Replacements in a minibinder against a HEAT repeat protein

The target is a HEAT repeat domain-containing protein from Micromonosporaceae.

Target sequence: MEPIEGLRAELDRLQPADFDDMHENADGVERLAAVCDELPGSADAQLWMPLLFALFERLNDVDLGSPGPAVHTLEATGSGYLPLLADSVRRKPTPLTVWMVNRVLNQHPSDRAAWMELLESVQGAPTASDEAVNDARRFLAYQRGQQPGH

Starting binder sequence: SAIVRRFRAALEDAKKVPNLTEDERKTLKAFEKEFEEFVKKGAPKKEFKELYDAFQEKFGPLI

This is the structural model for those sequences.
Amino acid sequence: MEPIEGLRAELDRLQPADFDDMHENADGVERLAAVCDELPGSADAQLWMPLLFALFERLNDVDLGSPGPAVHTLEATGSGYLPLLADSVRRKPTPLTVWMVNRVLNQHPSDRAAWMELLESVQGAPTASDEAVNDARRFLAYQRGQQPGH
Amino acid sequence: SAIVRRFRAALEDAKKVPNLTEDERKTLKAFEKEFEEFVKKGAPKKEFKELYDAFQEKFGPLI
């Protein structure tokens, strides 16, 4: 079995209860971190990055960390994850991927206007949860307040 | 526990934000102090979660 296929199987086994802080044996963040530690060595980034976005979309109402090992692993690619992030937000905005857009904006990207428009689009997205819409609204207000006043 | 580890990591990330205002630094120190008091008294997970949510409302956009 290819190393990435075993890691895919571990990701697919993660369930909402694994991340429930009130559940006695919730170890989801630790298990996710263990998979994420191995993903960069398992295959080319274009093969493993979609697995993490699929996870985000499947567990769209689950706190996977703050922002957690999966987000940090994607961000460690530098700019490589950015097209996939934008596609994922267009497809199915989640609280986590909306937060990732805000984290991109916090780095003062040269294409700030495009990321702001993406964040604005969440408010009208039929696939967005109320939580994702709420977060997008909060982050837009924050980012608009960070523009130079003069 | 998972919430405590999550909260501690978020506090460390917030300390790395450049150019926090004086009010933001003061507020961050207050959250950090209350977090450590909760650790010392062995606060229930529900109390950690409530404090974490309040922290994220304030600092989530910055981190």
């Amino acid at each position: 079995m290819e190393p990435i296929e075993g890691l895919r199987a571990e990701l697919d086994r993660l369930q909402p209860a694994d991340f429930d802080d009130m559940h006695e044996n919730a170890d989801g963040v630790e298990r996710l971190a263990a998979v994420c530690d191995e993903l960069p060595g398992s295959a080319d980034a274009q093969l493993w990055m979609p697995l993490l976005f699929a996870l985000f979309e499947r567990l769209n109402d689950v706190d996977l960390g703050s922002p957690g090992p999966a987000v940090h692993t994607l961000e460690a690619t530098g700019s490589g994850y950015l097209p996939l992030l934008a596609d994922s937000v267009r497809r199915k905005p989640t609280p986590l991927t909306v937060w990732m857009v805000n984290r991109v904006l916090n780095q003062h990207p040269s294409d700030r206007a495009a990321w702001m428009e993406l964040l604005e689009s969440v408010q009208g997205a039929p696939t967005a949860s109320d939580e994702a819409v709420n977060d997008a609204r909060r982050f837009l207000a924050y980012q608009r307040g960070q523009q130079p006043g003069h | 526990s998972a919430i405590v580890r999550r909260f501690r990591a978020a506090l460390e990330d917030a300390k790395k934000v450049p150019n926090l205002t004086e009010d933001e630094r003061k507020t961050l120190k207050a959250f950090e102090k209350e977090f450590e008091e909760f650790v010392k008294k062995g606060a229930p997970k529900k109390e950690f979660k409530e404090l974490y949510d309040a922290f994220q409302e304030k600092f989530g956009p910055l981190i």

All structures and outcomes here are computed, not measured, with each effect found by comparing the scores of predicted interfaces.

Problem: With the starting design as the reference, what does glutamine in place of Glu34, in the binder's second helix, do?

Solution: Predicted affinity is about the same. Neither side chain makes steady contact with the target, which probably explains why the charge here matters little. The reference stands.

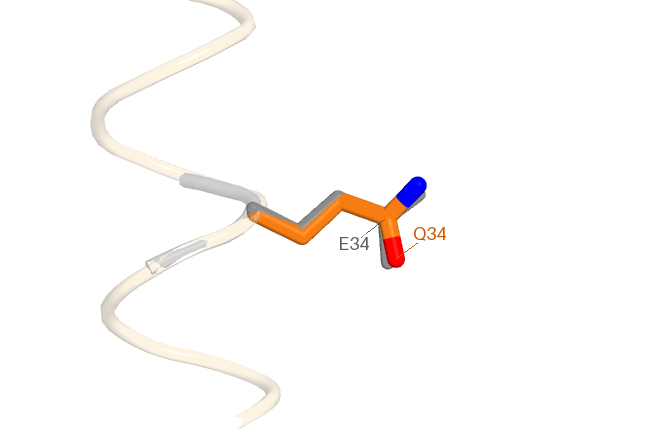
Glutamine in place of binder Glu34, with no target residue near enough to draw; close-ups show old side chains in gray, new ones in orange and target residues in blue. Throughout, dashed lines are the polar contacts of just the one model drawn; the text follows the consensus of the predictions, so the two can differ.

Problem: How does lysine in place of Ala2, at the start of the binder's first helix, fare?

Solution: This variant is far inferior by the score and is dropped. Alanine only grazes target Asp21, and with lysine the complex cannot be modelled reliably. A long side chain may be hard to accommodate here, despite the acidic target residues nearby.

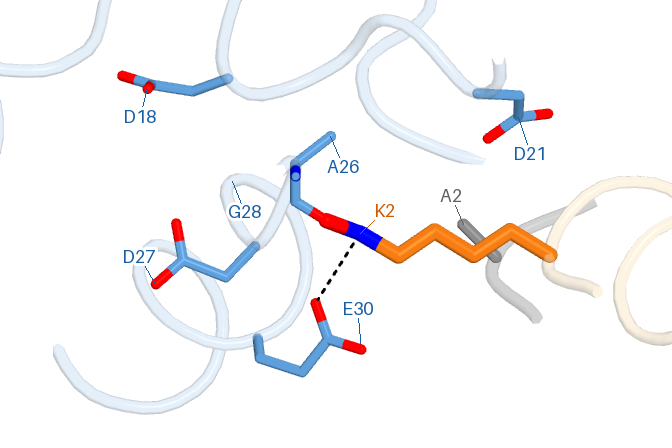
Lysine in place of binder Ala2, with target Asp21, Ala26, Asp27 and Glu30.

Problem: What follows from glutamate in place of Lys46, in the binder's third helix?

Solution: Predicted affinity hardly moves. Lysine brushes target Met22, whereas glutamate rests against it. Binder Lys49 also comes to lie against Met22, and binder Ala2 against target Asp21. The added contact brings no clear benefit, so Lys46 stays.

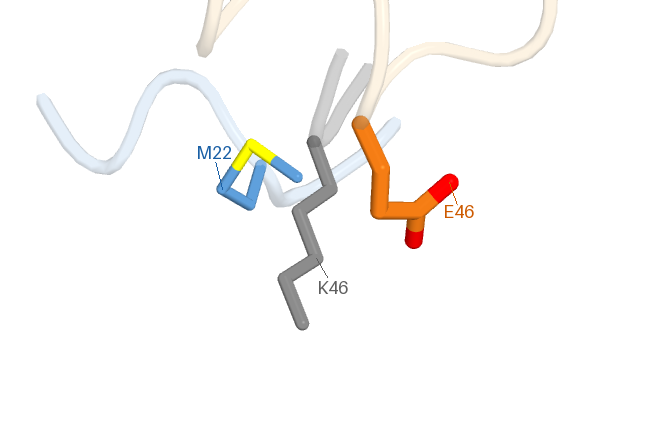
Glutamate in place of binder Lys46, with target Met22.

Problem: What is the effect of serine in place of Arg5, in the binder's first helix?

Solution: The variant is level with the reference by the score and is not adopted. Arginine forms a salt bridge with target Glu30, while the short serine makes no lasting contact. That charge pair seems dispensable, perhaps because water competes for both partners.

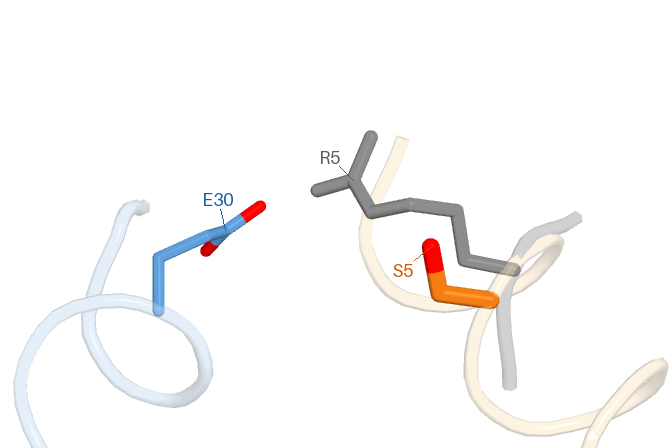
Serine in place of binder Arg5, with target Glu30.

Problem: How does asparagine in place of Tyr52, in the binder's third helix, compare?

Solution: Predicted affinity is essentially unchanged, and so is the reference. Tyrosine lies against target Ser66 and hydrogen-bonds to it; the smaller asparagine keeps neither contact. Meanwhile the backbone of binder Ile3 gains a hydrogen bond to target Asp21, and binder Arg6 loses one to the backbone of target Asp63. The aromatic ring appears to be optional.

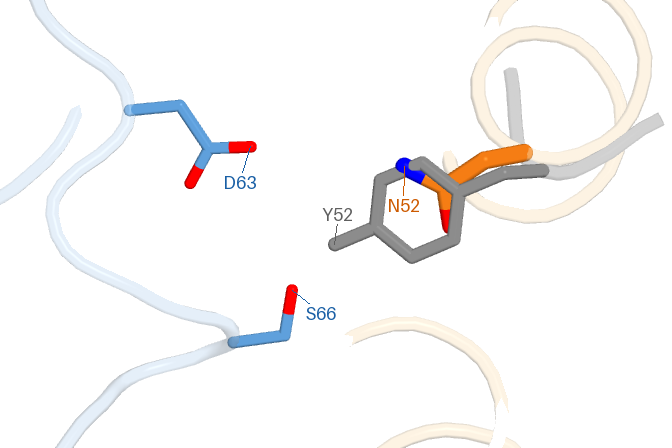
Asparagine in place of binder Tyr52, with target Asp63 and Ser66.

Problem: What happens with proline in place of Gly60, near the end of the binder's third helix?

Solution: Predicted affinity is far lower. Glycine's backbone hydrogen-bonds to target Trp99, and the proline variant has no dependable bound arrangement. Proline adds bulk and restricts the backbone, which could distort the binder's tail just ahead of Pro61. Glycine is retained.

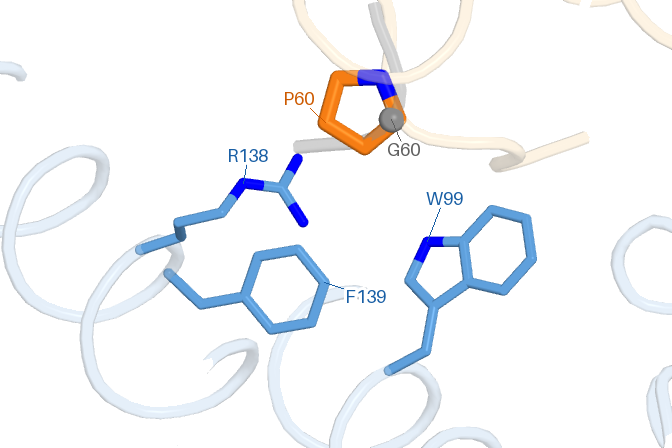
Proline in place of binder Gly60, laid onto the earlier design's pose, with target Trp99, Arg138 and Phe139.

Problem: What does lysine in place of Ile3, in the binder's first helix, do?

Solution: The variant is inferior by the score and is set aside. Isoleucine sits against target Asp21, while with lysine the binder's placement becomes uncertain. Lysine could in principle pair with aspartate, but the compact, nonpolar isoleucine may fit better or help hold the binder's helices together.

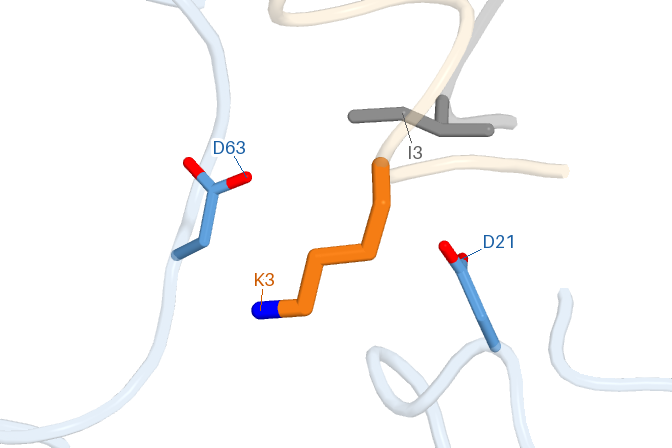
Lysine in place of binder Ile3, with target Asp21 and Asp63.

Problem: How does glutamate in place of Asp13, in the binder's first helix, fare?

Solution: Predicted affinity is higher. Aspartate only skims target Ser66, Pro67 and His72. Glutamate lies against Pro67, hydrogen-bonds to His72 and forms a salt bridge with target Arg103. The charge is the same, so the likely advantage is reach: an extra methylene carries the carboxylate to its partners. This variant becomes the reference.

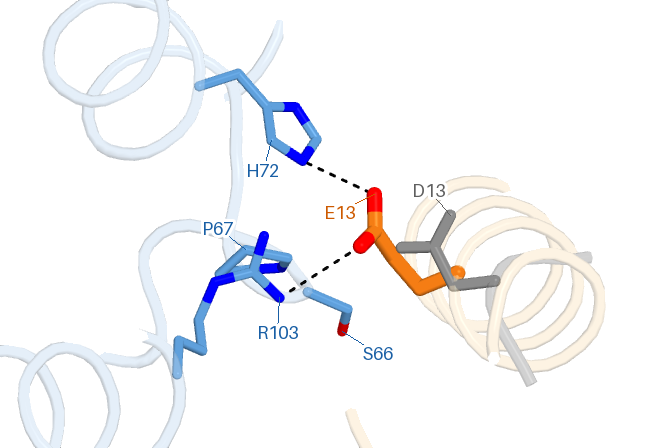
Glutamate in place of binder Asp13, with target Ser66, Pro67, His72 and Arg103.

Problem: What follows from lysine in place of Ile63, the binder's last residue?

Solution: The score shows no real difference. Like isoleucine, lysine leans on target Trp99, probably through its hydrocarbon stem, and its backbone hydrogen-bonds to target Arg103. Binder Glu13 loses its salt bridge to Arg103, while binder Arg6 settles against target Asp21 and binder Tyr52 gains a hydrogen bond to target Asp63. These shifts may offset one another, and the reference keeps isoleucine.

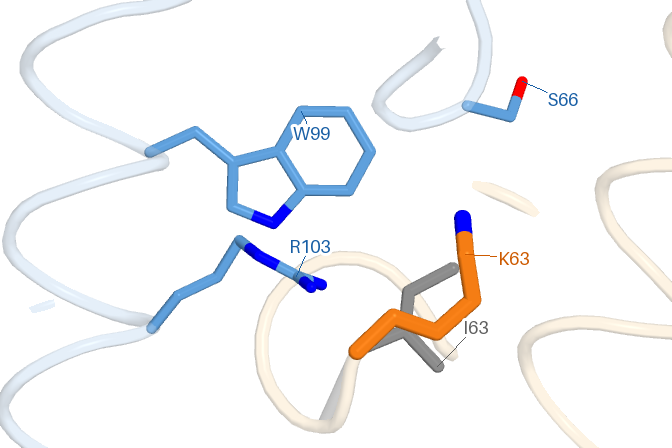
Lysine in place of binder Ile63, with target Ser66, Trp99 and Arg103.

Problem: What is the joint effect of threonine in place of Ala10 and glutamine in place of Glu13, both in the binder's first helix?

Solution: Predicted affinity is lower, and neither replacement is kept. Threonine, like alanine, has only glancing contact with target Ser66. Glutamine holds none of glutamate's contacts with target Pro67, His72 and Arg103. That loss is a plausible cause, though this variant alone cannot separate the two replacements.

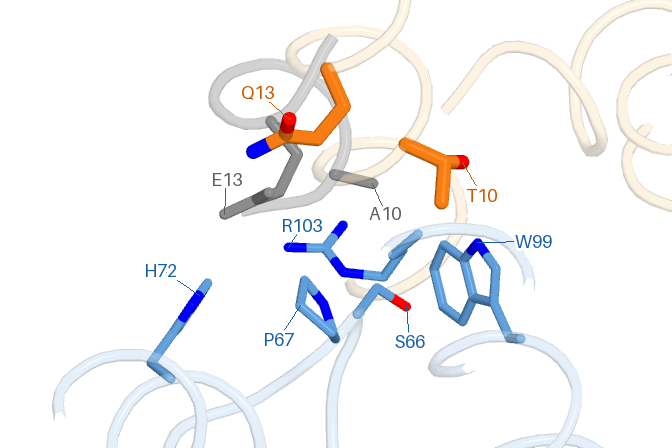
Threonine in place of binder Ala10 and glutamine in place of Glu13, with target Ser66, Pro67, His72 and Arg103.

Problem: How does proline in place of the binder's Glu13 compare?

Solution: By the score it is far inferior, so glutamate stays. No trustworthy complex emerges. Proline lacks the carboxylate that engages target His72 and Arg103, and without a backbone amide hydrogen it probably also disrupts the first helix.

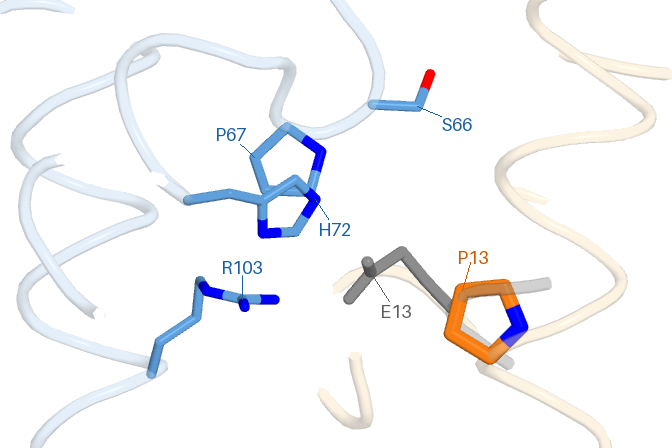
Proline in place of binder Glu13, with target Pro67, His72 and Arg103.

Problem: What happens with glutamine in place of Arg6, in the binder's first helix?

Solution: The variant has lower predicted affinity and is not carried forward. Arginine forms salt bridges with target Asp21 and Asp63, hydrogen-bonds to the backbones of target Phe19 and Asp63, and lies against Asp63 and Gly65. Glutamine still touches and hydrogen-bonds to Asp63, and its backbone bonds to target Ser66, but the salt bridges are gone.

Binder Ala2 and Ile3 gain backbone hydrogen bonds to target Asp21, and binder Lys45 shifts its packing from target Met22 to Asp21. With nothing else replaced, these contacts apparently cannot make up for the lost positive charge beside an acidic patch.

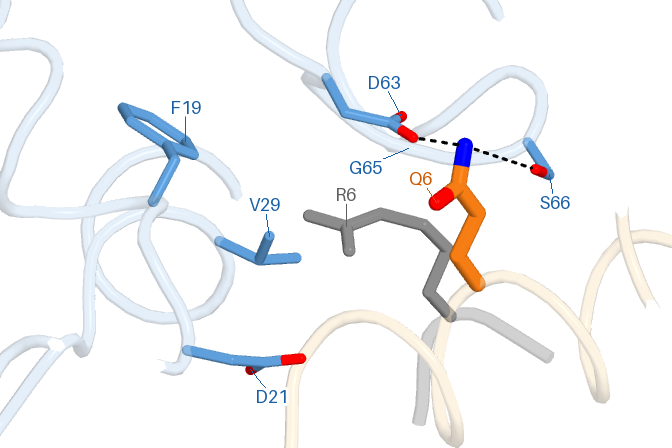
Glutamine in place of binder Arg6, with target Phe19, Asp21, Asp63, Gly65 and Ser66.

Problem: What does glutamine in place of the binder's Glu13 do on its own?

Solution: It is inferior by the score, and the reference stands. Glutamine still rests on target Pro67 but loses the hydrogen bond to His72 and the salt bridge to Arg103. Binder Arg6 also trades a hydrogen bond with target Asp63 for one with Ser66. Since glutamine matches glutamate in length, position 13 seems to need negative charge as well as reach. This replacement could also account for the drop seen when it accompanies Thr10.

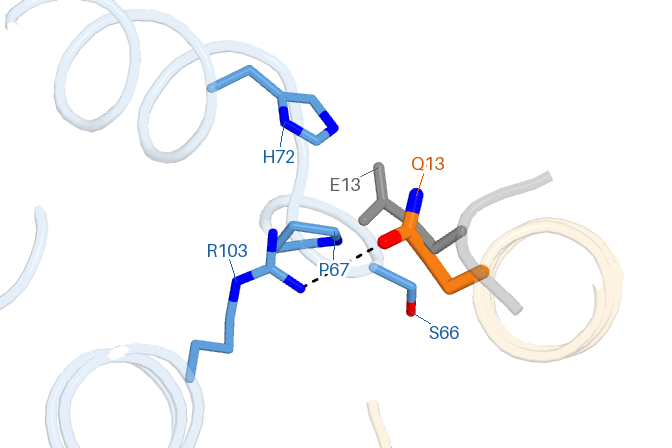
Glutamine in place of binder Glu13, with target Pro67, His72 and Arg103.

Problem: How do leucine in place of Ala9, in the binder's first helix, and methionine in place of Lys46, in its third, fare together?

Solution: Predicted affinity stays about where it is, and neither is adopted. Leucine, like alanine, scarcely meets target Ser66. Methionine lies more fully against target Met22 than lysine does, but as with glutamate at position 46, the closer contact comes with no clear gain.

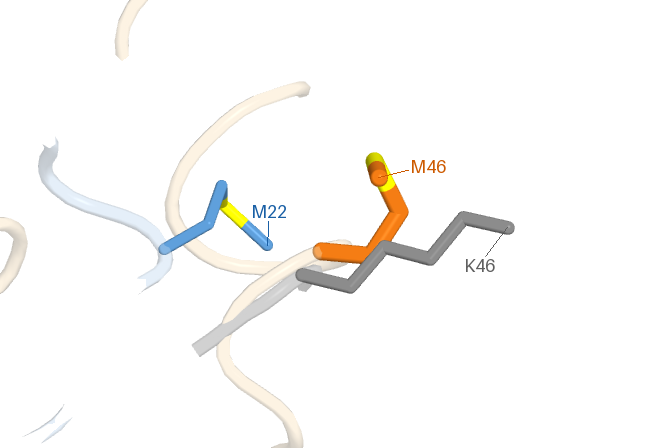
Methionine in place of binder Lys46, with target Met22.

Problem: What follows from asparagine in place of Arg6 together with arginine in place of Ala9, both in the binder's first helix?

Solution: The pair is superior by the score and becomes the reference. Asparagine gives up Arg6's salt bridges and hydrogen bonds and only brushes the target. Arg9, where alanine hardly reaches target Ser66, lies against target Val29 and forms a salt bridge with Glu30. Target Asp21 gains a salt bridge from binder Lys49 and contact with binder Ala2, while binder Tyr52 hydrogen-bonds to target Asp63.

Arg6 thus seems replaceable when positive charge meets the acidic surface by other routes. Neither replacement is tested alone, so the credit belongs to the pair.

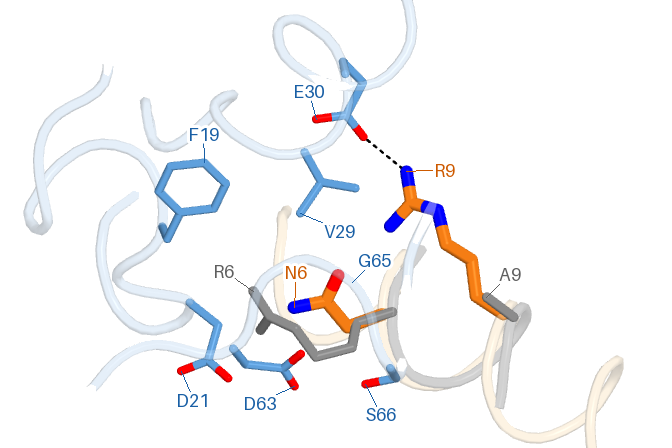
Asparagine in place of binder Arg6 and arginine in place of Ala9, with target Asp21, Val29, Glu30, Asp63 and Ser66.

Problem: What is the effect of phenylalanine in place of Leu62, at the end of the binder's third helix?

Solution: Predicted affinity is far lower, so leucine remains. Both side chains sit against target Tyr142, but phenylalanine loses the backbone hydrogen bond to target Asn106. Farther off, binder Arg9 loses target Val29 and Glu30. Binder Ala2 stops packing against target Asp21, although its backbone and that of Ile3 now bond to it, and binder Asn6 meets target Gly65. The larger, rigid ring may shift how the whole binder sits.

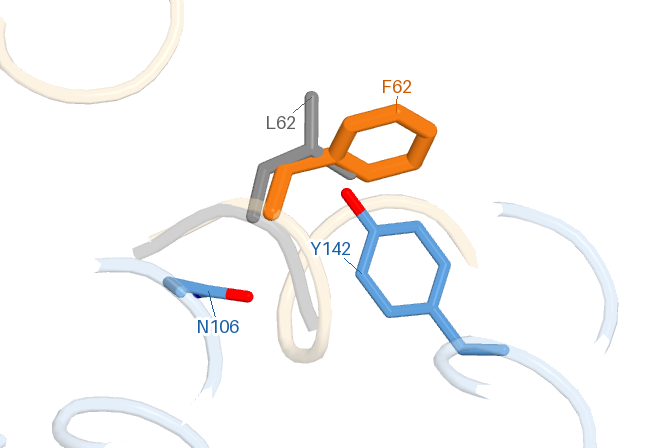
Phenylalanine in place of binder Leu62, with target Asn106 and Tyr142.

Problem: How does methionine in place of Ile63, at the binder's C-terminus, compare?

Solution: This variant is far superior by the score and becomes the reference. Methionine keeps the contact with target Trp99, but its backbone hydrogen-bonds to target Asn106 instead of Arg103, while binder Leu62 gives up its own bond to Asn106. Binder Ala2 gains contact with target Ala26, and binder Gln56 hydrogen-bonds to target Ser66.

Methionine is flexible like lysine but uncharged, and its sulfur suits aromatic rings, so it may settle better on Trp99 beside the positive Arg103. The contacts alone do not explain the size of the gain.

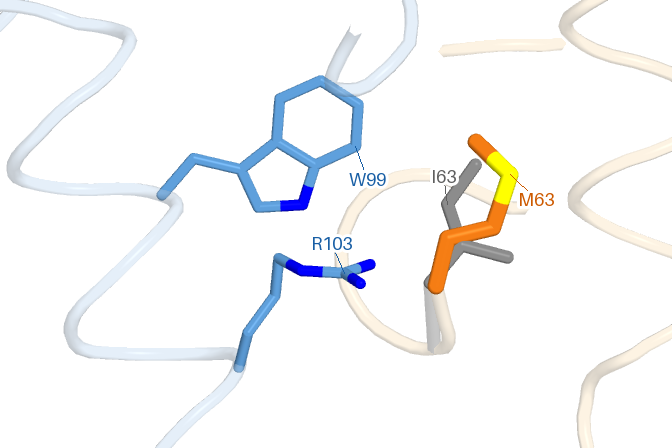
Methionine in place of binder Ile63, with target Trp99 and Arg103.

The best design overall carries Asn6, Arg9, Glu13 and Met63. Its predicted affinity is far higher than that of the starting design, and its interface is modelled with confidence.

Final binder sequence: SAIVRNFRRALEEAKKVPNLTEDERKTLKAFEKEFEEFVKKGAPKKEFKELYDAFQEKFGPLM

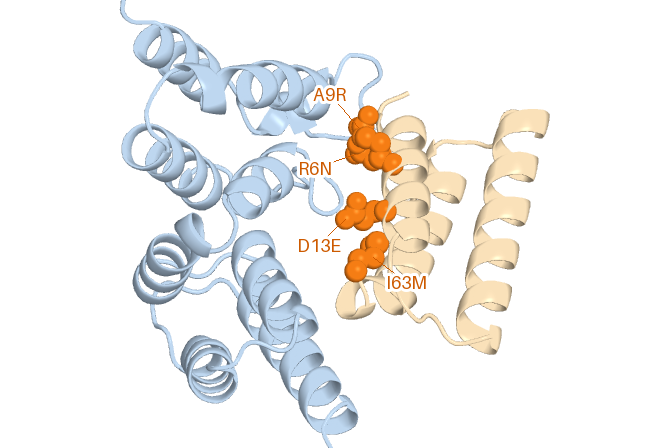
The whole final complex, with the target in pale blue, the binder in pale orange and the side chains that differ from the start as orange spheres.

The predictions favor a binder whose tail fits closely against target Trp99, Asn102, Asn106, Phe139 and Tyr142. That means glycine at binder position 60, leucine at 62 and a flexible, uncharged methionine at 63. Binder Pro61 rests on target Phe139 and Tyr142, and binder Glu57 pairs with target Arg138, though neither is varied here.

On the binder's first helix, they favor a long acidic side chain at 13 to reach target His72 and Arg103, and positive charge facing the target's acidic surface, best supplied among these variants by Arg9 in combination with Asn6. Alanine at 2 and isoleucine at 3 suit the surface around target Asp21. Binder positions 5, 34, 46 and 52 tolerate the replacements tried.

The predictions disfavor lysine at binder positions 2 or 3, proline at 13 or 60, glutamine at 13 and phenylalanine at 62, as well as giving up Arg6 for glutamine with nothing to compensate.